# Fitting a minibinder to a hemerythrin family protein

A phenylalanine projects from one helix of this target, a hemerythrin family protein from Geobacteraceae, offering a broad nonpolar face to a 68-residue minibinder with two helices. Every structure and outcome here is a prediction, and none rests on a binding measurement.

Target sequence: MAVGWQDNLSIGVLEVDIQHKLLFDKFNSFLNAYAADGNTDQTLQMFWFLEAYAVTHFNEEEKLMLQAGYPALPAHRQKHQAFIDQINQLKERLKVEGLNQALVTAMTSFITSWLIQHISTEDRAIGDFINKRPAGYVSA

Starting binder: QEFREELRYFRAEYLPEFRREFKRQYRARGGSGRSGEEFRRELRRRESNFFRRYEEFLRAVLEFERAN

Computed backbone of the complex, before any changes:
């Protein structure tokens, strides 16, 4: 089950909103590759790329929070770590089982629900904080 | 070629949206009464900066991927 970006997921920080859109694109690309080609090296590489993209995105978000003086940065960073820990558990299954439908279903259920919940709640709080400040605080 | 294809995809699919949202934000900051040349200069500056940052971001993604 693929989940696309919806405009109500915007947090009002342009660069972050676009990174979030790209994250959904990379996840959907992985799902499409699995549906077409199954457990191939190319499909596995798309999952590794998705992980790399997510981790790098979290690092950029945390830099933004630090630069903006976002007071809940430590709690937000813990949410990012919890995602990474869950991804690592799925990766251990992947190493043992290879990609299969049960594992892809578990990945889809976790990643889509986590992303939507996290963006809609924790990331939106970042946007609310930044957008109450003068324009240009995070532009450069 | 993955890097080049990702940049091409970003330019084709996301820069138009960036421009649309930038215009919305520019109007909200009271810029709607400014000259069209000033708007286009600021858009070009902001867009170029964002594209450069995305290029740096993508390099970091690929570096992380290779380390893991």
């Amino acid at each position: 089950m693929a989940v696309g970006w919806q405009d109500n997921l915007s947090i009002g920080v342009l660069e972050v909103d676009i990174q979030h859109k790209l994250l959904f694109d990379k996840f959907n690309s992985f799902l499409n590759a699995y549906a077409a080609d199954g457990n191939t090296d190319q499909t596995l590489q798309m999952f590794w790329f998705l992980e790399a993209y997510a981790v790098t995105h979290f690092n950029e978000e945390e830099k933004l929070m630090l630069q903006a003086g976002y007071p809940a940065l430590p709690a937000h960073r813990q949410k990012h770590q919890a995602f990474i820990d869950q991804i690592n558990q799925l990766k251990e299954r992947l190493k043992v089982e290879g990609l299969n439908q049960a594992l892809v279903t578990a990945m889809t259920s976790f990643i889509t629900s986590w992303l939507i919940q996290h963006i809609s709640t924790e990331d939106r709080a970042i946007g609310d904080f930044i957008n109450k400040r003068p324009a240009g605080y995070v532009s450069a | 070629q993955e890097f080049r294809e990702e940049l091409r995809y970003f330019r084709a699919e996301y820069l138009p949206e960036f421009r649309r949202e930038f215009k919305r934000q520019y109007r909200a900051r009271g810029g709607s009464g400014r000259s069209g040349e000033e708007f286009r200069r600021e858009l070009r500056r902001r867009e170029s900066n964002f594209f450069r940052r995305y290029e740096e971001f993508l390099r970091a993604v690929l570096e992380f991927e290779r380390a893991n």

That phenylalanine is target F49. The site also includes a nonpolar strip formed by target L14, I18 and L22, bordered by charged residues. Mutations are always in the binder, and each mutant is compared with the parent sequence, the best design up to that point.

## F10→W, F50→V, E65→R

Q: What follows from enlarging one ring, removing another and reversing a charge?

A: Predicted affinity is lower. Binder W10 only grazes target I18 and L22, whereas F10 rests against L22. Binder V50 loses target I18 and hardly reaches E15. Binder R65 keeps target F49 and adds a hydrogen bond to Q45, but looser nonpolar packing probably outweighs that gain.

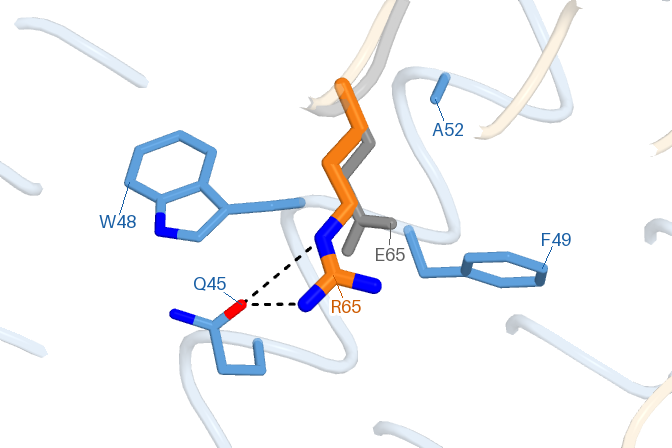
E65→R near target Q45, W48, F49 and A52, with the old side chain gray, the new one orange and target residues blue. Here and below, any dashes link polar atoms that lie close in one sampled model; the description keeps to bonds found in a majority of the models.

## Y14→A, F18→R, F50→R

Q: How does the binder fare with alanine and arginines replacing these aromatics?

A: It is a far poorer predicted binder, with no reliable placement on the target. All three original rings touch target I18, and binder Y14 also hydrogen-bonds to target D25. Replacing them with a methyl group and positive charges plausibly leaves the nonpolar strip without a partner.

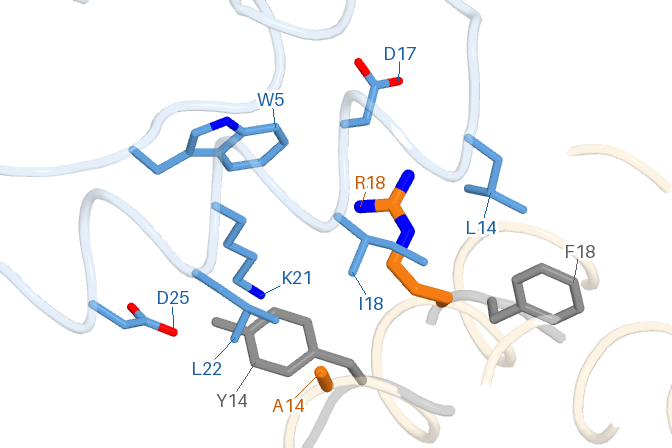
Y14→A and F18→R beside target L14, I18, K21, L22 and D25.

## R29→V, R46→M, F64→W

Q: What happens when two arginines become nonpolar and a ring grows?

A: Predicted affinity is much lower, and the binding arrangement is uncertain. In the parent sequence, binder R29 has no consistent contact, R46 forms a salt bridge with target E15, and F64 lies against target E51, A52 and V55. Tryptophan may be too bulky there, though no mutation is isolated.

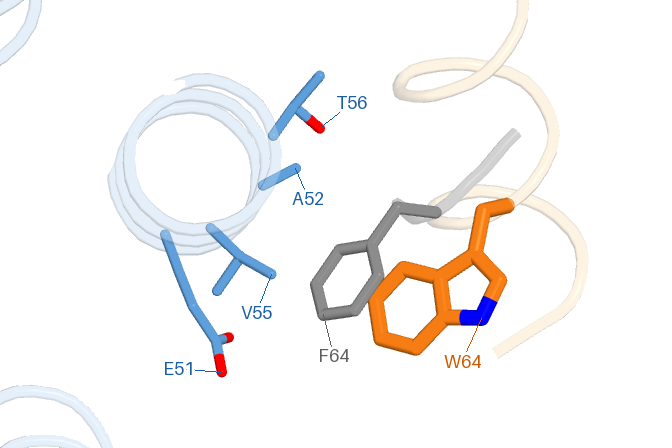
F64→W, overlaid on the earlier pose, with target E51, A52, V55 and T56.

## E6→D, R29→Y, F64→L

Q: What do a shorter acid, a new tyrosine and a leucine do together?

A: They make a poorer predicted binder. Binder D6 keeps the salt bridge to target K26 but loses F49, as do binder L62 and E65. Binder L64 retains target A52 and V55 without E51, and binder Y29 just brushes target N131. A new salt bridge from binder R53 to target E60 apparently cannot offset the thinner coverage of F49.

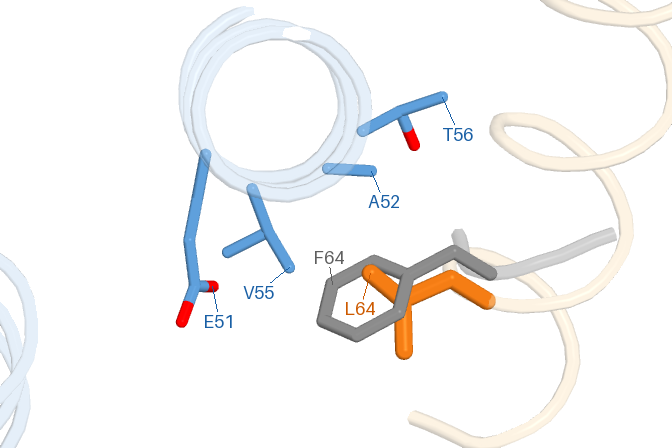
F64→L beside target E51, A52, V55 and T56.

## F22→W, F50→R, L62→T

Q: How does a larger ring in the first helix combine with polar residues in the second?

A: Predicted affinity is far lower, and no dependable pose emerges. Binder F22 has no regular contact to lose, but F50 covers target E15 and I18, and L62 touches target F49. Making both polar probably weakens both ends of the interface.

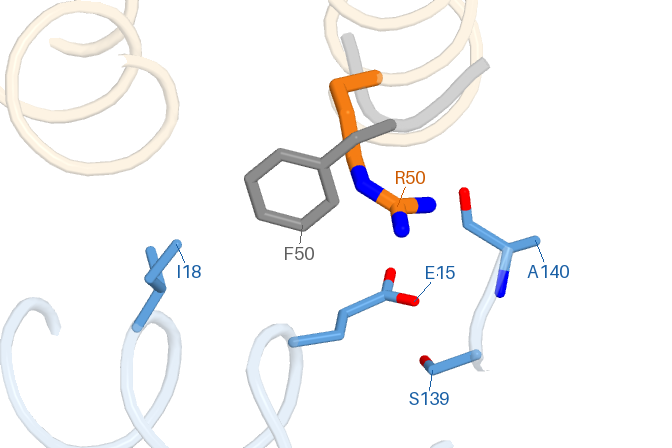
F50→R with target E15, I18, S139 and A140.

## Y14→S, L58→K, V61→F

Q: What comes of introducing serine, lysine and phenylalanine here?

A: The mutant is a much poorer predicted binder, and its position is unresolved. Serine is too short to replace binder Y14 across target I18, K21 and L22. Lysine puts a charge where binder L58 meets target F49, and phenylalanine may crowd the space binder V61 fills among target F49, A52, Y53 and T56.

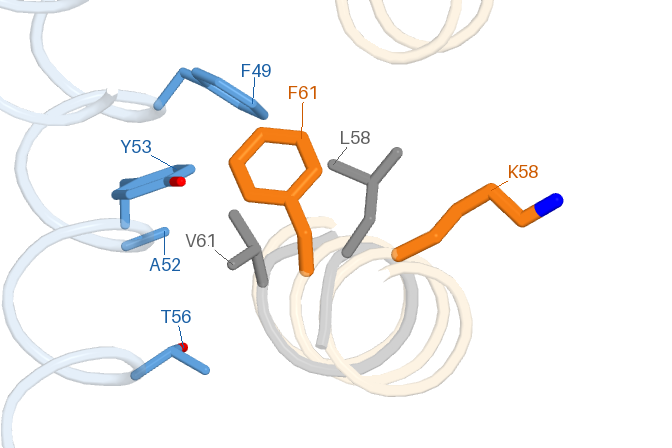
V61→F and L58→K, overlaid on the earlier pose, with target F49, A52, Y53 and T56.

## E17→D, R46→L, F50→R

Q: What if an acid shortens while arginine moves one helical turn along?

A: Predicted affinity is again much lower, without a trustworthy pose. The mutations alter the salt bridge from binder E17 to target K21, remove that from binder R46 to target E15, and take a ring off target I18. Every mutant carrying F50→R fares badly, which casts suspicion on it, although it never appears alone.

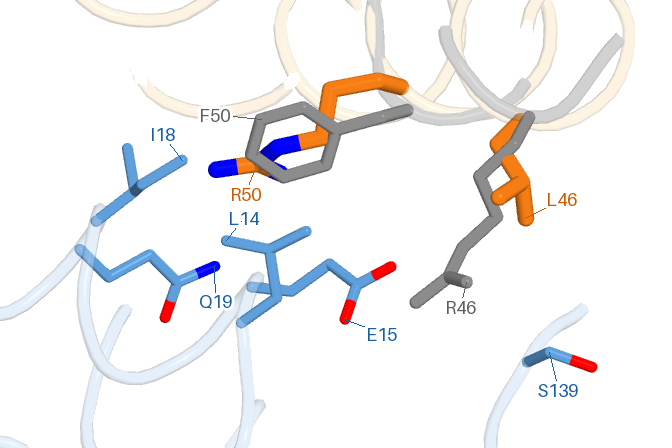
F50→R and R46→L, overlaid on the earlier pose, with target L14, E15, I18 and Q19.

## E6→T, Y14→N, V61→A

Q: How do three smaller side chains compare?

A: They give a poorer predicted binder whose placement is uncertain. Threonine cannot reproduce the salt bridge from binder E6 to target K26. Asparagine offers target I18 and L22 little nonpolar surface, and alanine probably leaves a gap beside target F49 and Y53.

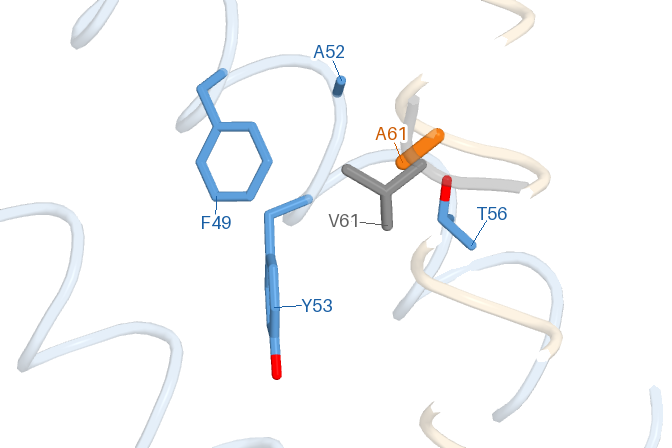
V61→A, overlaid on the earlier pose, with target F49, A52, Y53 and T56.

## E2→P, E21→I, L62→M

Q: What is the effect of proline in the opening loop, with isoleucine and methionine in the helices?

A: Predicted affinity is essentially unchanged. Binder I21 still touches target L14, and binder M62 takes over the leucine's contact with target F49. Binder P2 lets go of F49, and binder E17 loses its packing against target K21, suggesting that neither contact is essential.

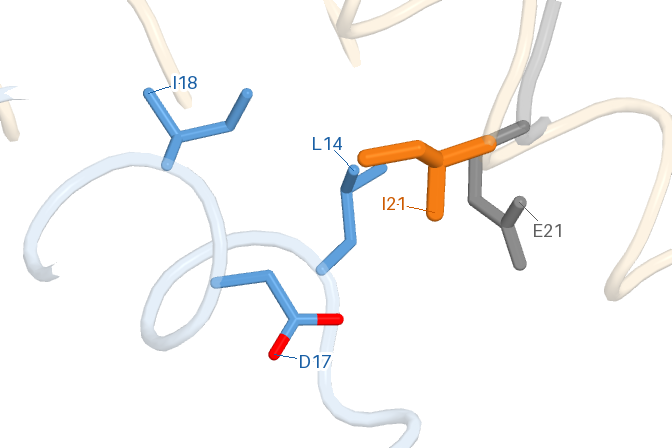
E21→I near target L14, D17 and I18.

## Q25→N, R46→M, E65→L

Q: Where does shortening an amide and removing two charges leave the design?

A: It is about as good a predicted binder as before. Binder position 25 makes no lasting contact either way, and M46 gives up the salt bridge to target E15. Binder L65 spreads across target W48, F49 and A52, while binder E2 and L62 leave F49. Gains and losses may cancel.

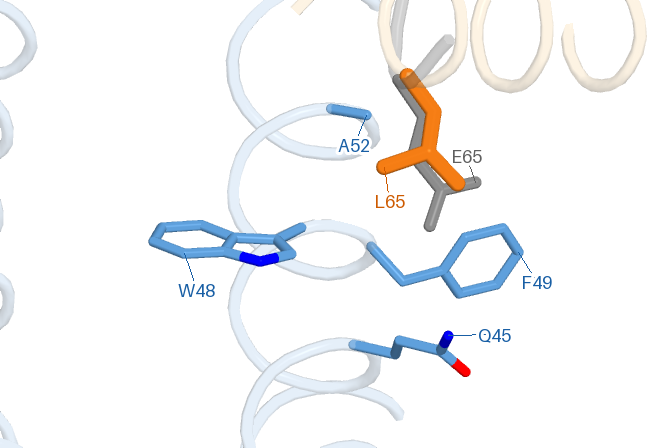
E65→L beside target Q45, W48, F49 and A52.

## Y14→M, E21→D, L62→M

Q: What do two methionines and a shorter acid bring?

A: Predicted affinity is higher, and this mutant becomes the parent sequence. Binder M14 keeps target I18 and L22 despite losing K21 and the hydrogen bond to D25. Unlike alanine, serine or asparagine, methionine is long and nonpolar, which may be what this position needs.

Binder D21 trades target L14 for a salt bridge to K21, and binder M62 stays against target F49. Binder F22 and Q25 now reach target L14, with Q25 also hydrogen-bonding to the backbone of target G12. No single mutation can take the credit.

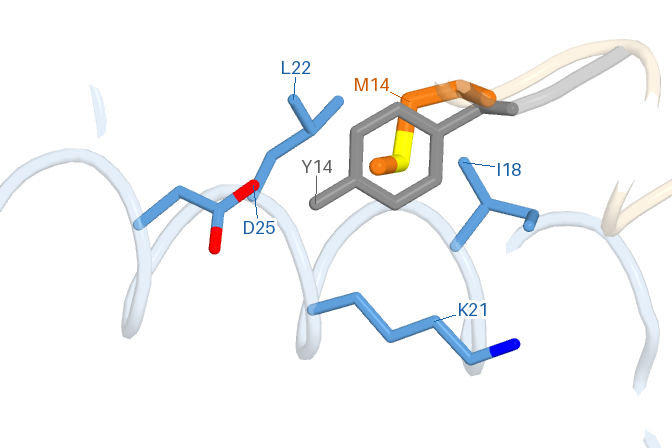
Y14→M with target I18, K21, L22 and D25.

## F18→L, R20→M, Y54→W

Q: How does the binder respond to losing a ring and a charge while another ring grows?

A: It becomes a far poorer predicted binder. Binder L18 holds target L14 and I18 but loses E15. Binder M20 removes a positive charge near target K21, and binder W54 adds target Y53 to its L22 contact. However, binder Q25 loses target G12 and L14, and binder R29 loses a hydrogen bond to target N131, hinting that the end of the first helix sits less snugly.

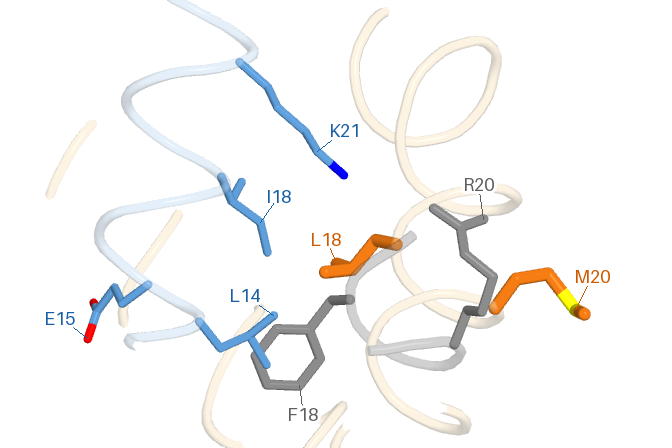
F18→L and R20→M beside target L14, E15, I18 and K21.

## D21→L

Q: What does leucine alone do at this position in the first helix?

A: It makes a better predicted binder and is carried forward. Binder L21 exchanges the salt bridge to target K21 for contact with target W5. Binder M14 gains target K21 and binder R24 gains target D7. Binder E17 loses its salt bridge to K21, but binder R20 is no longer close to that like charge. Reaching the tryptophan may matter more than being nonpolar, since the earlier isoleucine touches only target L14, in a mutant showing no gain.

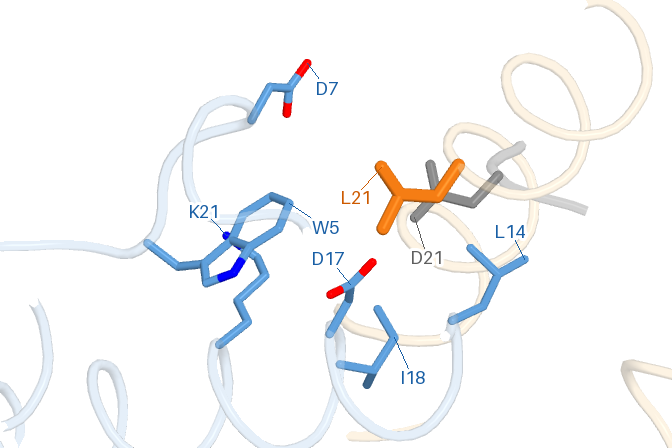
D21→L among target W5, D7, L14, D17, I18 and K21.

## E65→V

Q: What does valine do near the end of the second helix?

A: Predicted affinity barely moves, so the mutation is not kept. Binder V65 touches target F49 just as glutamate does, while binder F10 slips off target L22. The charge at position 65 seems dispensable.

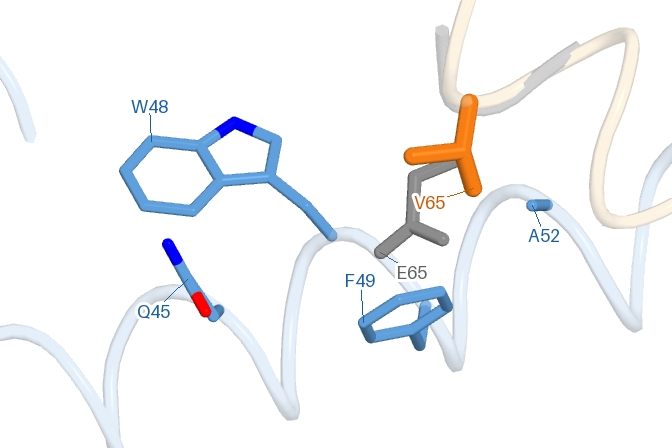
E65→V near target Q45, W48, F49 and A52.

## R66→E

Q: How does reversing the neighbouring charge play out?

A: The mutant is neither a better nor a poorer predicted binder, and the parent sequence stays. Neither side chain engages the target consistently, which probably explains the tolerance. Binder M62 regains a contact with target F49, to no evident benefit.

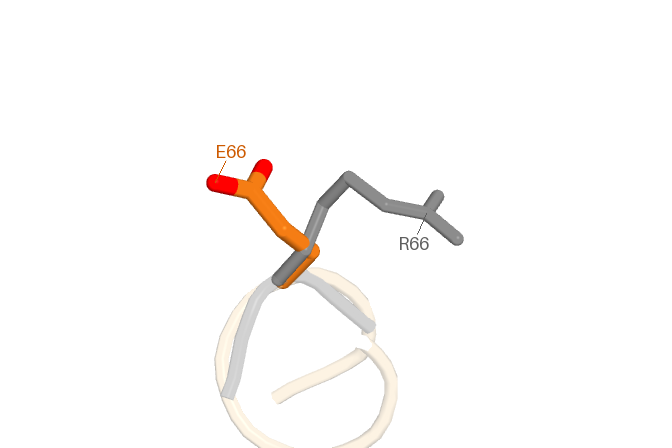
R66→E, with no target residue close enough to draw.

## Q1→L, F57→D, E65→V

Q: What results from leucine at the N-terminus, aspartate replacing a ring, and valine at 65?

A: Predicted affinity is higher, and all three mutations are kept. Binder L1 reaches target Q45 and F49, where glutamine has no stable contact, and binder V65 now meets target Q45, W48 and F49. Binder L58 gains target F49, binder F10 gains target I18, and binder Y54 gains target Y53, while binder R24, V61 and F64 each shed some packing.

Binder D57 keeps target T56, loses the ring's packing with Q19, Y53, H57 and E60, and sits near the like charge of E60. Those contacts do not explain an improvement. Fuller enclosure of target F49 may, but E65→V alone is neutral and the other mutations are not isolated.

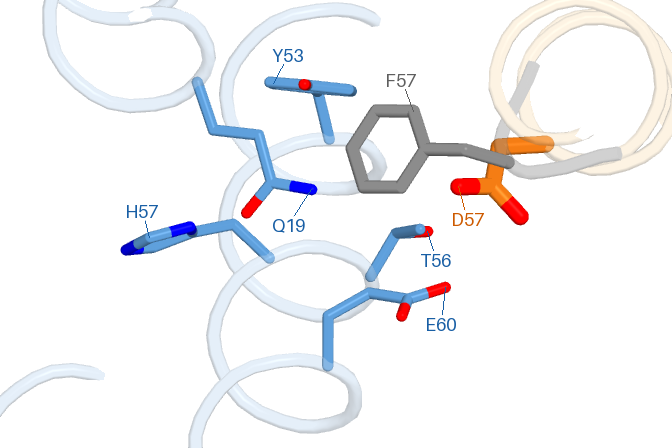
F57→D beside target Q19, Y53, T56, H57 and E60.

## What the target wants

The last mutant is the best overall, a far better predicted binder than the start, with a confidently modelled interface. It carries Q1→L, Y14→M, E21→L, F57→D, L62→M and E65→V.

Final binder: LEFREELRYFRAEMLPEFRRLFKRQYRARGGSGRSGEEFRRELRRRESNFFRRYEEDLRAVMEFVRAN

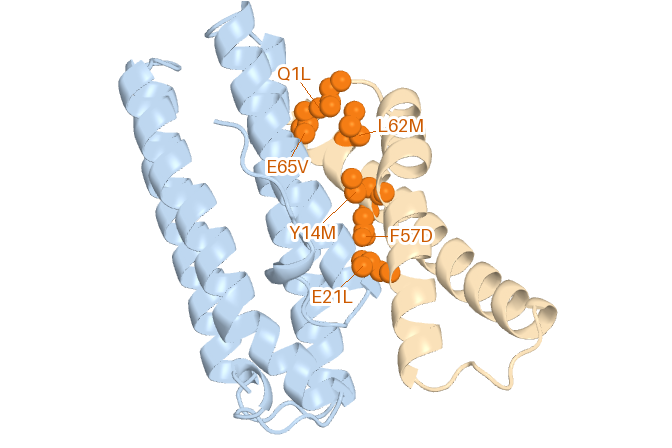
The final complex, with the target pale blue, the binder pale orange and side chains differing from the start as orange spheres.

The predictions favor nonpolar coverage of two patches. Target W48, F49, A52 and Y53 suit aliphatic side chains at binder positions 1, 58, 61, 62 and 65, with phenylalanine at 64. Target L14, I18 and L22 suit phenylalanines at binder 10, 18 and 50, tyrosines at 9 and 54, and methionine at 14. Leucine at binder 21, reaching target W5, is the only improvement traced to a single mutation.

Polar partners line the edges: binder E6 with target K26, binder R20 and R24 with target D7, binder R46 with target E15, and binder R53 with target E60. Some salt bridges appear expendable.

With the caution that these mutations come in groups, the predictions argue against small or short polar residues at binder 14, arginine or valine at 50, replacing F18 or F64, resizing V61, and polar side chains at 58 or 62.